User: How can a nanobody cover exposed hydrocarbon on a helical surface while also satisfying the charged and polar groups around it? The target is a DUF1871 domain-containing protein from Fusobacterium.

Target sequence: MVSSKEKLIELIEFGNEIKEIINLWDPMGLIDFCPADEYETNRIIEELSKNISAQDLAEKINKIFKNSYNELYEIEKNEEIKIARKILKVYNIEEERGI

Starting nanobody: EVQLVESGGRLVRTGGSLRLSCAASGLTLRLFLVSWFRQAPGKEREVVADIIVLDGKAWHADFVKGRFTISRDNAKNTVYLQMNSLKPEDTAVYYCARSSPLTPGNYDHWGQGTQVTVSS

Structure prediction before any mutation:
Amino acid sequence: MVSSKEKLIELIEFGNEIKEIINLWDPMGLIDFCPADEYETNRIIEELSKNISAQDLAEKINKIFKNSYNELYEIEKNEEIKIARKILKVYNIEEERGI
Amino acid sequence: EVQLVESGGRLVRTGGSLRLSCAASGLTLRLFLVSWFRQAPGKEREVVADIIVLDGKAWHADFVKGRFTISRDNAKNTVYLQMNSLKPEDTAVYYCARSSPLTPGNYDHWGQGTQVTVSS
Repeated sequence: MVSSKEKLIELIEFGNEIKEIINLWDPMGLIDFCPADEYETNRIIEELSKNISAQDLAEKINKIFKNSYNELYEIEKNEEIKIARKILKVYNIEEERGI
Repeated sequence: EVQLVESGGRLVRTGGSLRLSCAASGLTLRLFLVSWFRQAPGKEREVVADIIVLDGKAWHADFVKGRFTISRDNAKNTVYLQMNSLKPEDTAVYYCARSSPLTPGNYDHWGQGTQVTVSS
């Protein structure tokens, strides 16, 4: 296990890049009040473990946030697709590097 | 329904071998960390091994090194613990748990545990 720490660090950095995309997006406008729960981000990471398109990931993002926030979540499909593409770009880069 | 399910624990003799499985349903392990823990009666729960499920990079506690091997099968969404050269002091309930790369070392899902008993 001489170089195992490097791979753990890469996985943590990958997770943090996804988290940063979600935090900057801030679809509920809550980052200044209660930026503690990473539940939605973990659910999105779970979907990346599958071979998923940007359209399908956007649909999953919609369901994930609606499950947490119901009618308070009011993001339109085009914005969800933009976020999904940003997330997939990070994932596809890390996949090429063996993440 | 979201759960981790351990299986394979049973009674074995000293020097025996056993393979534990940790199967995930309703959640995925591939981009996450998974750990095996054990807890013997009257003792604190202790980590046995860790794995980065994506590529299989693993770490083992010193007290099991050379005897136990953590592994995974991404196609089956399952993590394993191969236990060789078992000793009575390995008797414990074994648990698997998932940790997010966002919060490494904090576990968001635990299995129910599987009992391993090693007789003299």

Advisor: Burying nonpolar side chains is generally favorable, but polar groups that lose their water need new partners, so shape and chemistry have to match together. All the structures here, and every verdict on how a change affects binding, are computed rather than measured. Each mutant is built on the running best and compared with it. Numbering is sequential along each chain, with no antibody scheme applied.

User: What does Leu27Phe do in the binder's CDR1?

Advisor: This mutant is predicted to bind more weakly, so the start remains the running best. Leu27 only grazes the target's Glu46, and the mutant has no reliable pose. So light a contact does not explain the loss.

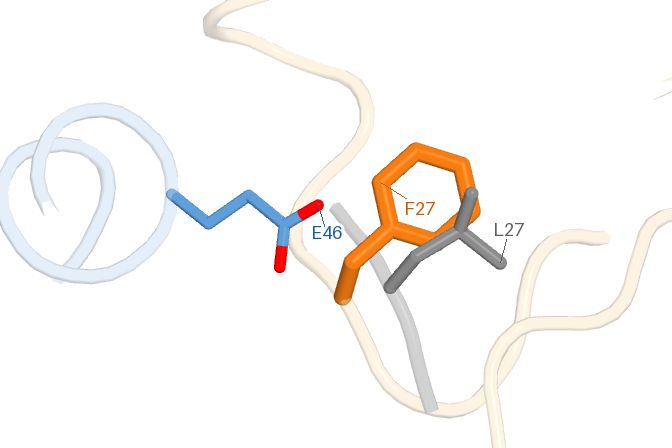
Leu27Phe is laid onto the earlier pose, with the old side chain gray, the new one orange and the target's Glu46 blue. Here and below, any dashes link polar atoms that lie close in one sampled model; the text goes by what most predictions agree on, which may be fewer bonds.

User: And Ser100Gly, in CDR3?

Advisor: Predicted binding is far weaker, and serine stays. Ser100 hydrogen bonds to the target's Asn42. Glycine has no hydroxyl and makes a loop more flexible, either of which could explain why the mutant cannot be placed with confidence.

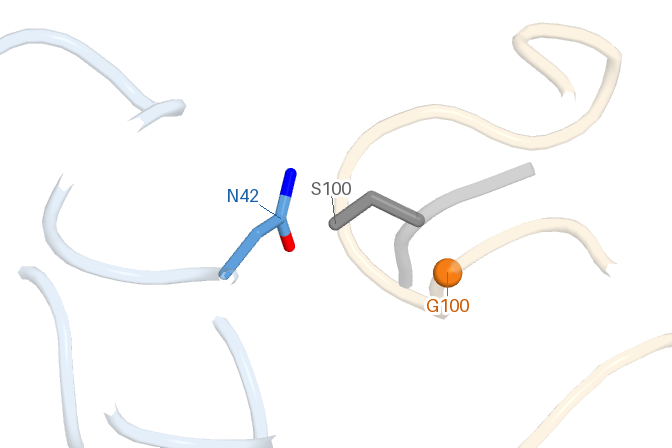
Ser100Gly is shown beside the target's Asn42.

User: What about Thr103Asn in the same loop?

Advisor: It is predicted to bind more tightly and becomes the running best. Thr103 hardly reaches the target's Glu38, whereas Asn103 rests against it. The amide extends farther than threonine's hydroxyl and can donate hydrogen bonds, which plausibly suits an acidic neighbor.

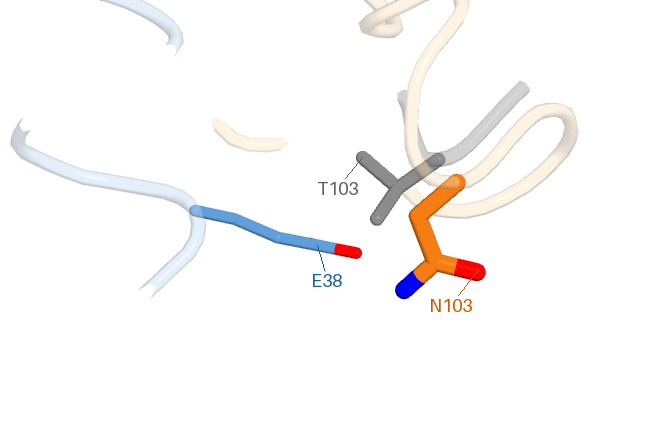
Thr103Asn appears with the target's Glu38.

User: How does Phe32Val + Arg98Tyr fare?

Advisor: The pair is predicted to bind far more weakly and is dropped. In CDR1, Phe32 lies against the target's Asn42, Ile45 and Glu46, while Arg98 in CDR3 forms a salt bridge with that same glutamate. Valine offers less surface and tyrosine has no positive charge. No dependable pose emerges, and the loss cannot be divided between the changes.

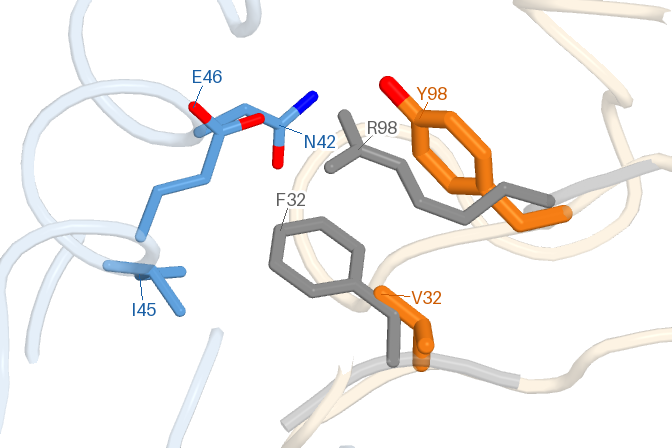
Phe32Val + Arg98Tyr is overlaid on the earlier pose near the target's Asn42, Ile45 and Glu46.

User: What happens with Leu31Ile in CDR1?

Advisor: The mutant is predicted to bind much more weakly, so leucine is kept. Leu31 nestles against the target's Phe14, Ile45 and Leu48. Isoleucine is similarly hydrophobic but branches closer to the backbone, which suggests that this patch is selective about shape, though there is no trustworthy pose to confirm it.

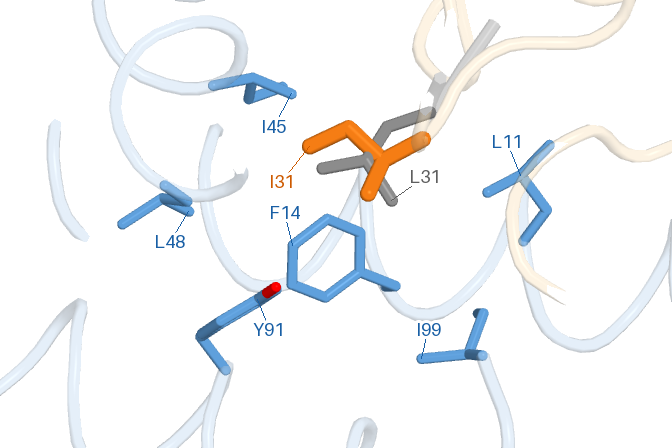
Leu31Ile is drawn among target residues including Phe14, Ile45 and Leu48.

User: And Asp55Leu, in CDR2?

Advisor: Far weaker binding is predicted, and the change is left behind. Asp55 sits against the target's Lys7, while the mutant's placement is uncertain. Leucine removes a negative charge next to that lysine, probably giving up a useful attraction.

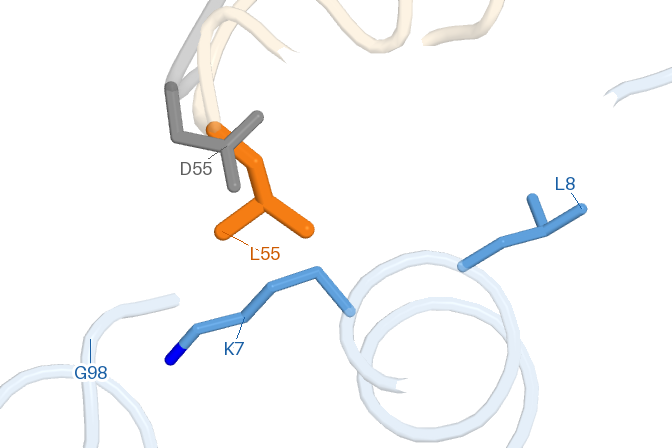
Asp55Leu is superimposed on the earlier pose with the target's Lys7, Leu8 and Gly98.

User: What does Leu102His do in CDR3?

Advisor: It is predicted to bind more weakly and is not kept. Leu102 fits among the target's Gly15, Lys19, Glu38, Thr41 and Ile45. A flat, polar imidazole may match the hydrocarbon parts of these residues less well, although the mutant gives no reliable pose to inspect.

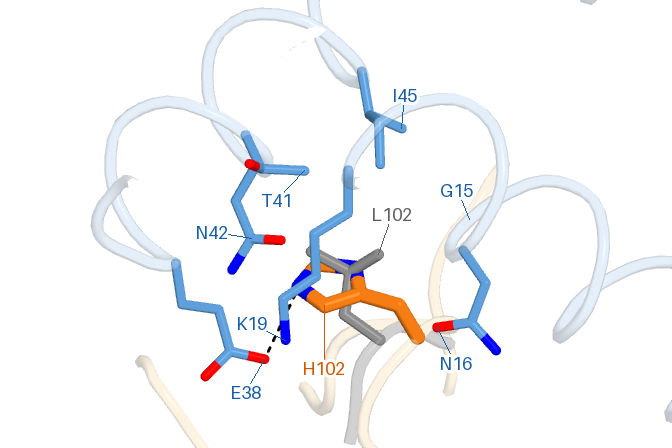
Leu102His is shown with target residues including Gly15, Lys19, Glu38 and Thr41.

User: And Leu102Ile?

Advisor: This mutant is predicted to bind more tightly, so Ile102 joins Asn103 in the running best. It keeps the contacts with the target's Gly15, Lys19, Glu38 and Thr41, trades Ile45 for Asn42, and hydrogen bonds through its backbone to Lys19. Elsewhere, the binder's Trp59 gains contact with the target's Ser4, and the binder's Pro101 with Gly15. The different branching may reseat the loop, apparently outweighing a new close approach between the binder's Arg98 and the target's equally positive Arg43.

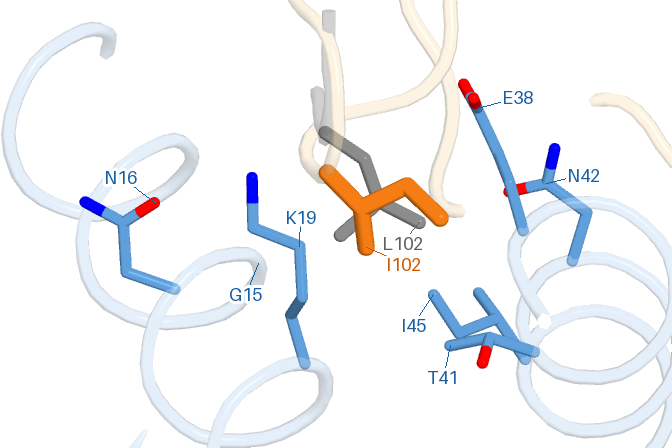
Leu102Ile appears amid target residues including Gly15, Lys19, Asn42 and Ile45.

User: What comes of Arg98Gly?

Advisor: The nanobody is predicted to bind far more weakly, and arginine stays. Glycine removes the possible repulsion from the target's Arg43, but also the salt bridge to its Glu46, and no convincing pose results. The bridge, or arginine's support of the loop, seems to be worth more than the repulsion costs.

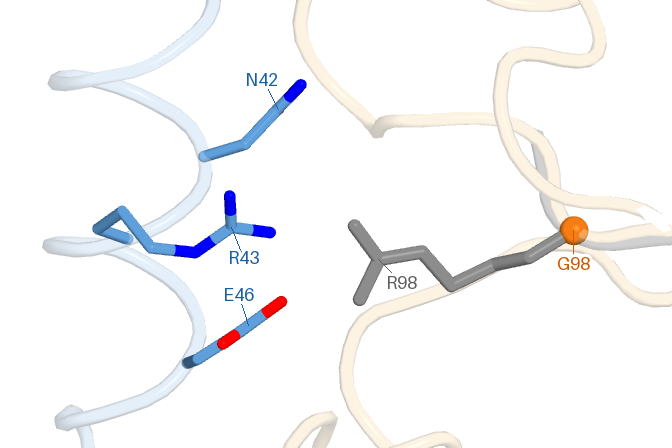
Arg98Gly is laid onto the earlier pose beside the target's Asn42, Arg43 and Glu46.

User: How about Leu31Phe + Ile102Tyr?

Advisor: Together they are predicted to bind much more weakly, leaving the running best unchanged. Leu31 contacts the target's Phe14, Ile45, Leu48 and Tyr91, and Ile102 occupies the site around its Gly15 and Thr41. Larger rings could crowd either place, but with no settled pose this mutant alone cannot say which.

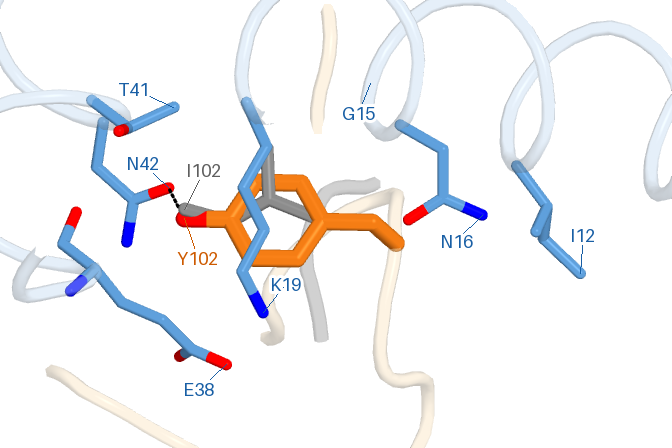
The Ile102Tyr change of the pair is shown with target residues including Gly15, Lys19, Glu38 and Asn42.

User: What about Asp55Glu + Asp108Thr?

Advisor: Predicted binding is far weaker, and neither change carries forward. In the running best, Asp55 only brushes the target's Lys7, and Asp108 in CDR3 hydrogen bonds to the target's Asn42. Glutamate keeps the charge but adds length, while threonine removes a carboxylate. Losing the hydrogen bond is a possible cause, but the pose is uncertain and neither change is tested alone.

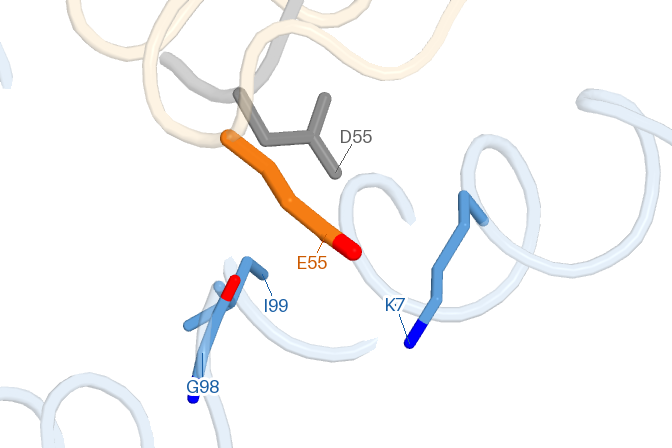
The Asp55Glu change is drawn with the target's Lys7, Gly98 and Ile99.

User: What does Leu31Phe do by itself?

Advisor: It is predicted to bind far more weakly and is discarded. Leucine's fit against the target's Phe14, Ile45, Leu48 and Tyr91 gives way to an unresolved pose, perhaps because the ring is too bulky or rigid. This change would be enough to account for the large loss with Leu31Phe + Ile102Tyr.

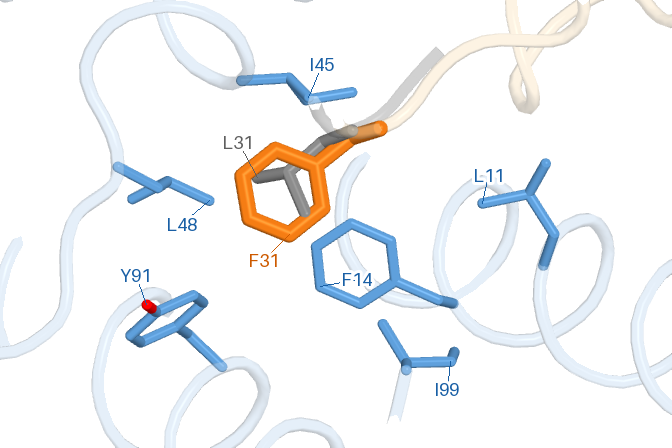
Leu31Phe appears among target residues including Phe14, Ile45, Leu48 and Tyr91.

User: And Ile102Tyr by itself?

Advisor: That mutant is predicted to bind more weakly, so isoleucine remains. Tyr102 occupies much the same site, adding contact with the target's Asn16 and Ile45 and hydrogen bonding to Asn42 and the backbone of Glu38. However, the bond to Lys19 disappears, the binder's Ser100 loses its bond to Asn42, and the binder's Ile52 leaves the target's Lys7. The ring seems to make its own contacts at the expense of others.

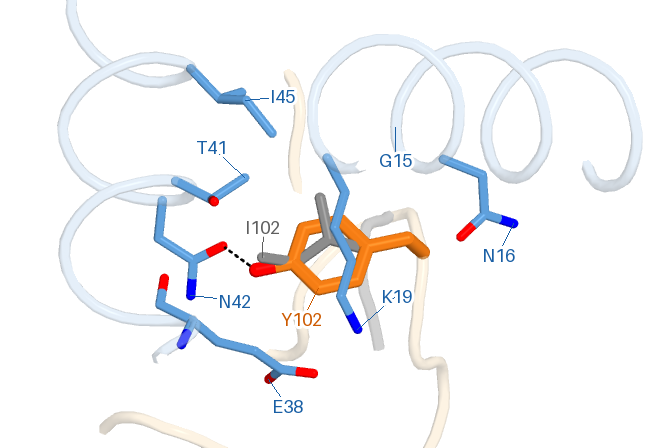
Ile102Tyr is shown with target residues including Asn16, Lys19, Glu38 and Asn42.

User: How does Thr28Val + Pro104Leu fare?

Advisor: It is predicted to bind more tightly, and both changes enter the running best. In CDR1, Val28 lies against the target's Glu46 as threonine does. In CDR3, Pro104 contacts the target's Ile12, whereas Leu104 spans Leu8, Leu11 and Ile12.

The binder's Leu33 loses contact with Leu8 and Leu11, and its Ile52 with Leu8. Meanwhile, the target's Lys7 gains a salt bridge from the binder's Asp55 and a contact from its Lys57. Leucine's coverage of the hydrophobic helix face is a plausible reason for the gain, but neither change is isolated.

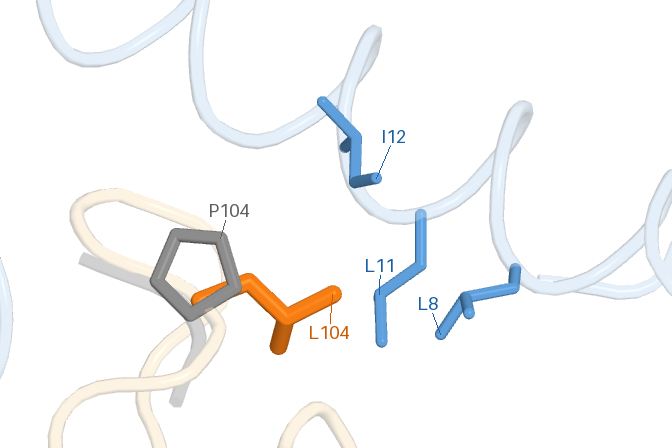
The Pro104Leu change is drawn against the target's Leu8, Leu11 and Ile12.

User: What happens with Leu31Val + Ser100His?

Advisor: The mutant is predicted to bind much more weakly and is set aside. Leu31 now touches the target's Ile45, Leu48, Tyr91 and Ile99, and Ser100 bonds to its Asn42. Valine may fall short of that patch, and histidine may be too large for serine's place. There is no reliable pose, and either change or both could be responsible.

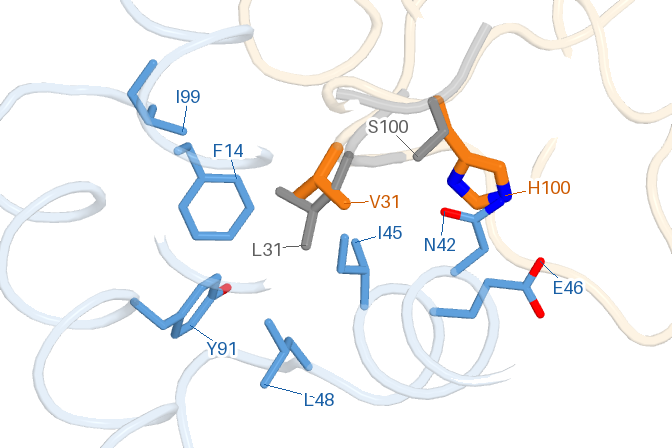
Leu31Val + Ser100His appears with target residues including Asn42, Ile45, Leu48 and Tyr91.

User: And Leu31Phe + Pro101Ile?

Advisor: Far weaker binding is predicted, so the running best stands. Leu31 holds the same hydrophobic patch, while Pro101 in CDR3 lies on the target's Leu11, Phe14 and Gly15. The mutant cannot be confidently positioned. Since Leu31Phe alone causes a large predicted loss in an earlier design, this says little about Pro101Ile.

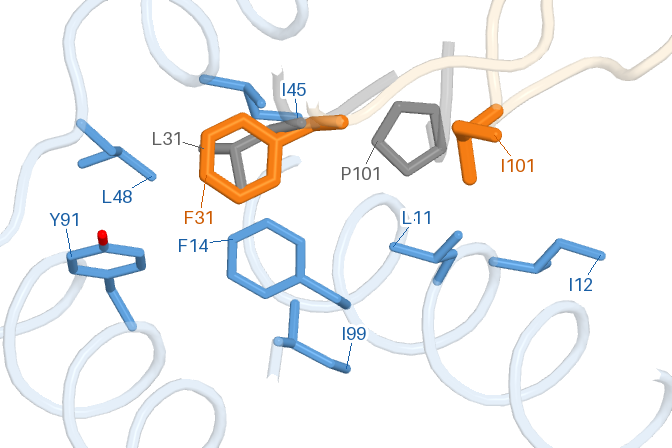
Leu31Phe + Pro101Ile is shown with target residues including Leu11, Phe14, Ile45 and Tyr91.

User: Which design is best overall?

Advisor: The one carrying Thr28Val + Leu102Ile + Thr103Asn + Pro104Leu. It is predicted to bind far more tightly than the start, with moderate confidence in the modelled interface.

Its sequence: EVQLVESGGRLVRTGGSLRLSCAASGLVLRLFLVSWFRQAPGKEREVVADIIVLDGKAWHADFVKGRFTISRDNAKNTVYLQMNSLKPEDTAVYYCARSSPINLGNYDHWGQGTQVTVSS

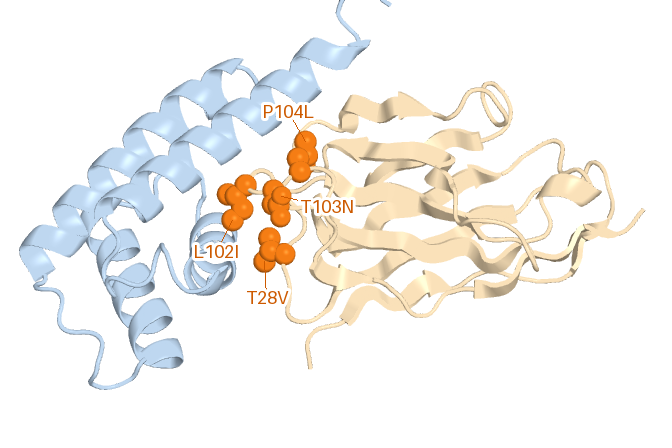
The whole final complex shows the target in pale blue, the binder in pale orange and the side chains that differ from the start as orange spheres.

User: What does this target want from a binder?

Advisor: The predictions favor aliphatic side chains of particular shapes: leucine at binder position 31 against the target's Ile45, Leu48 and Tyr91, and isoleucine at 102 near its Gly15 and Thr41. Leucine at 104, covering the target's Leu8, Leu11 and Ile12, is favored in combination with valine at 28. The binder's Phe32 and Pro101 add packing, though neither is tested alone.

Around these, the predictions favor matched polar partners. The binder's Asp55 and Arg98 pair with the target's Lys7 and Glu46 respectively, its Ser100 and Asp108 hydrogen bond to Asn42, and its Asn103 bonds to Glu38. They argue against isoleucine or phenylalanine at 31, histidine or tyrosine at 102, and removing the charge at 55 or 98 or the hydroxyl at 100.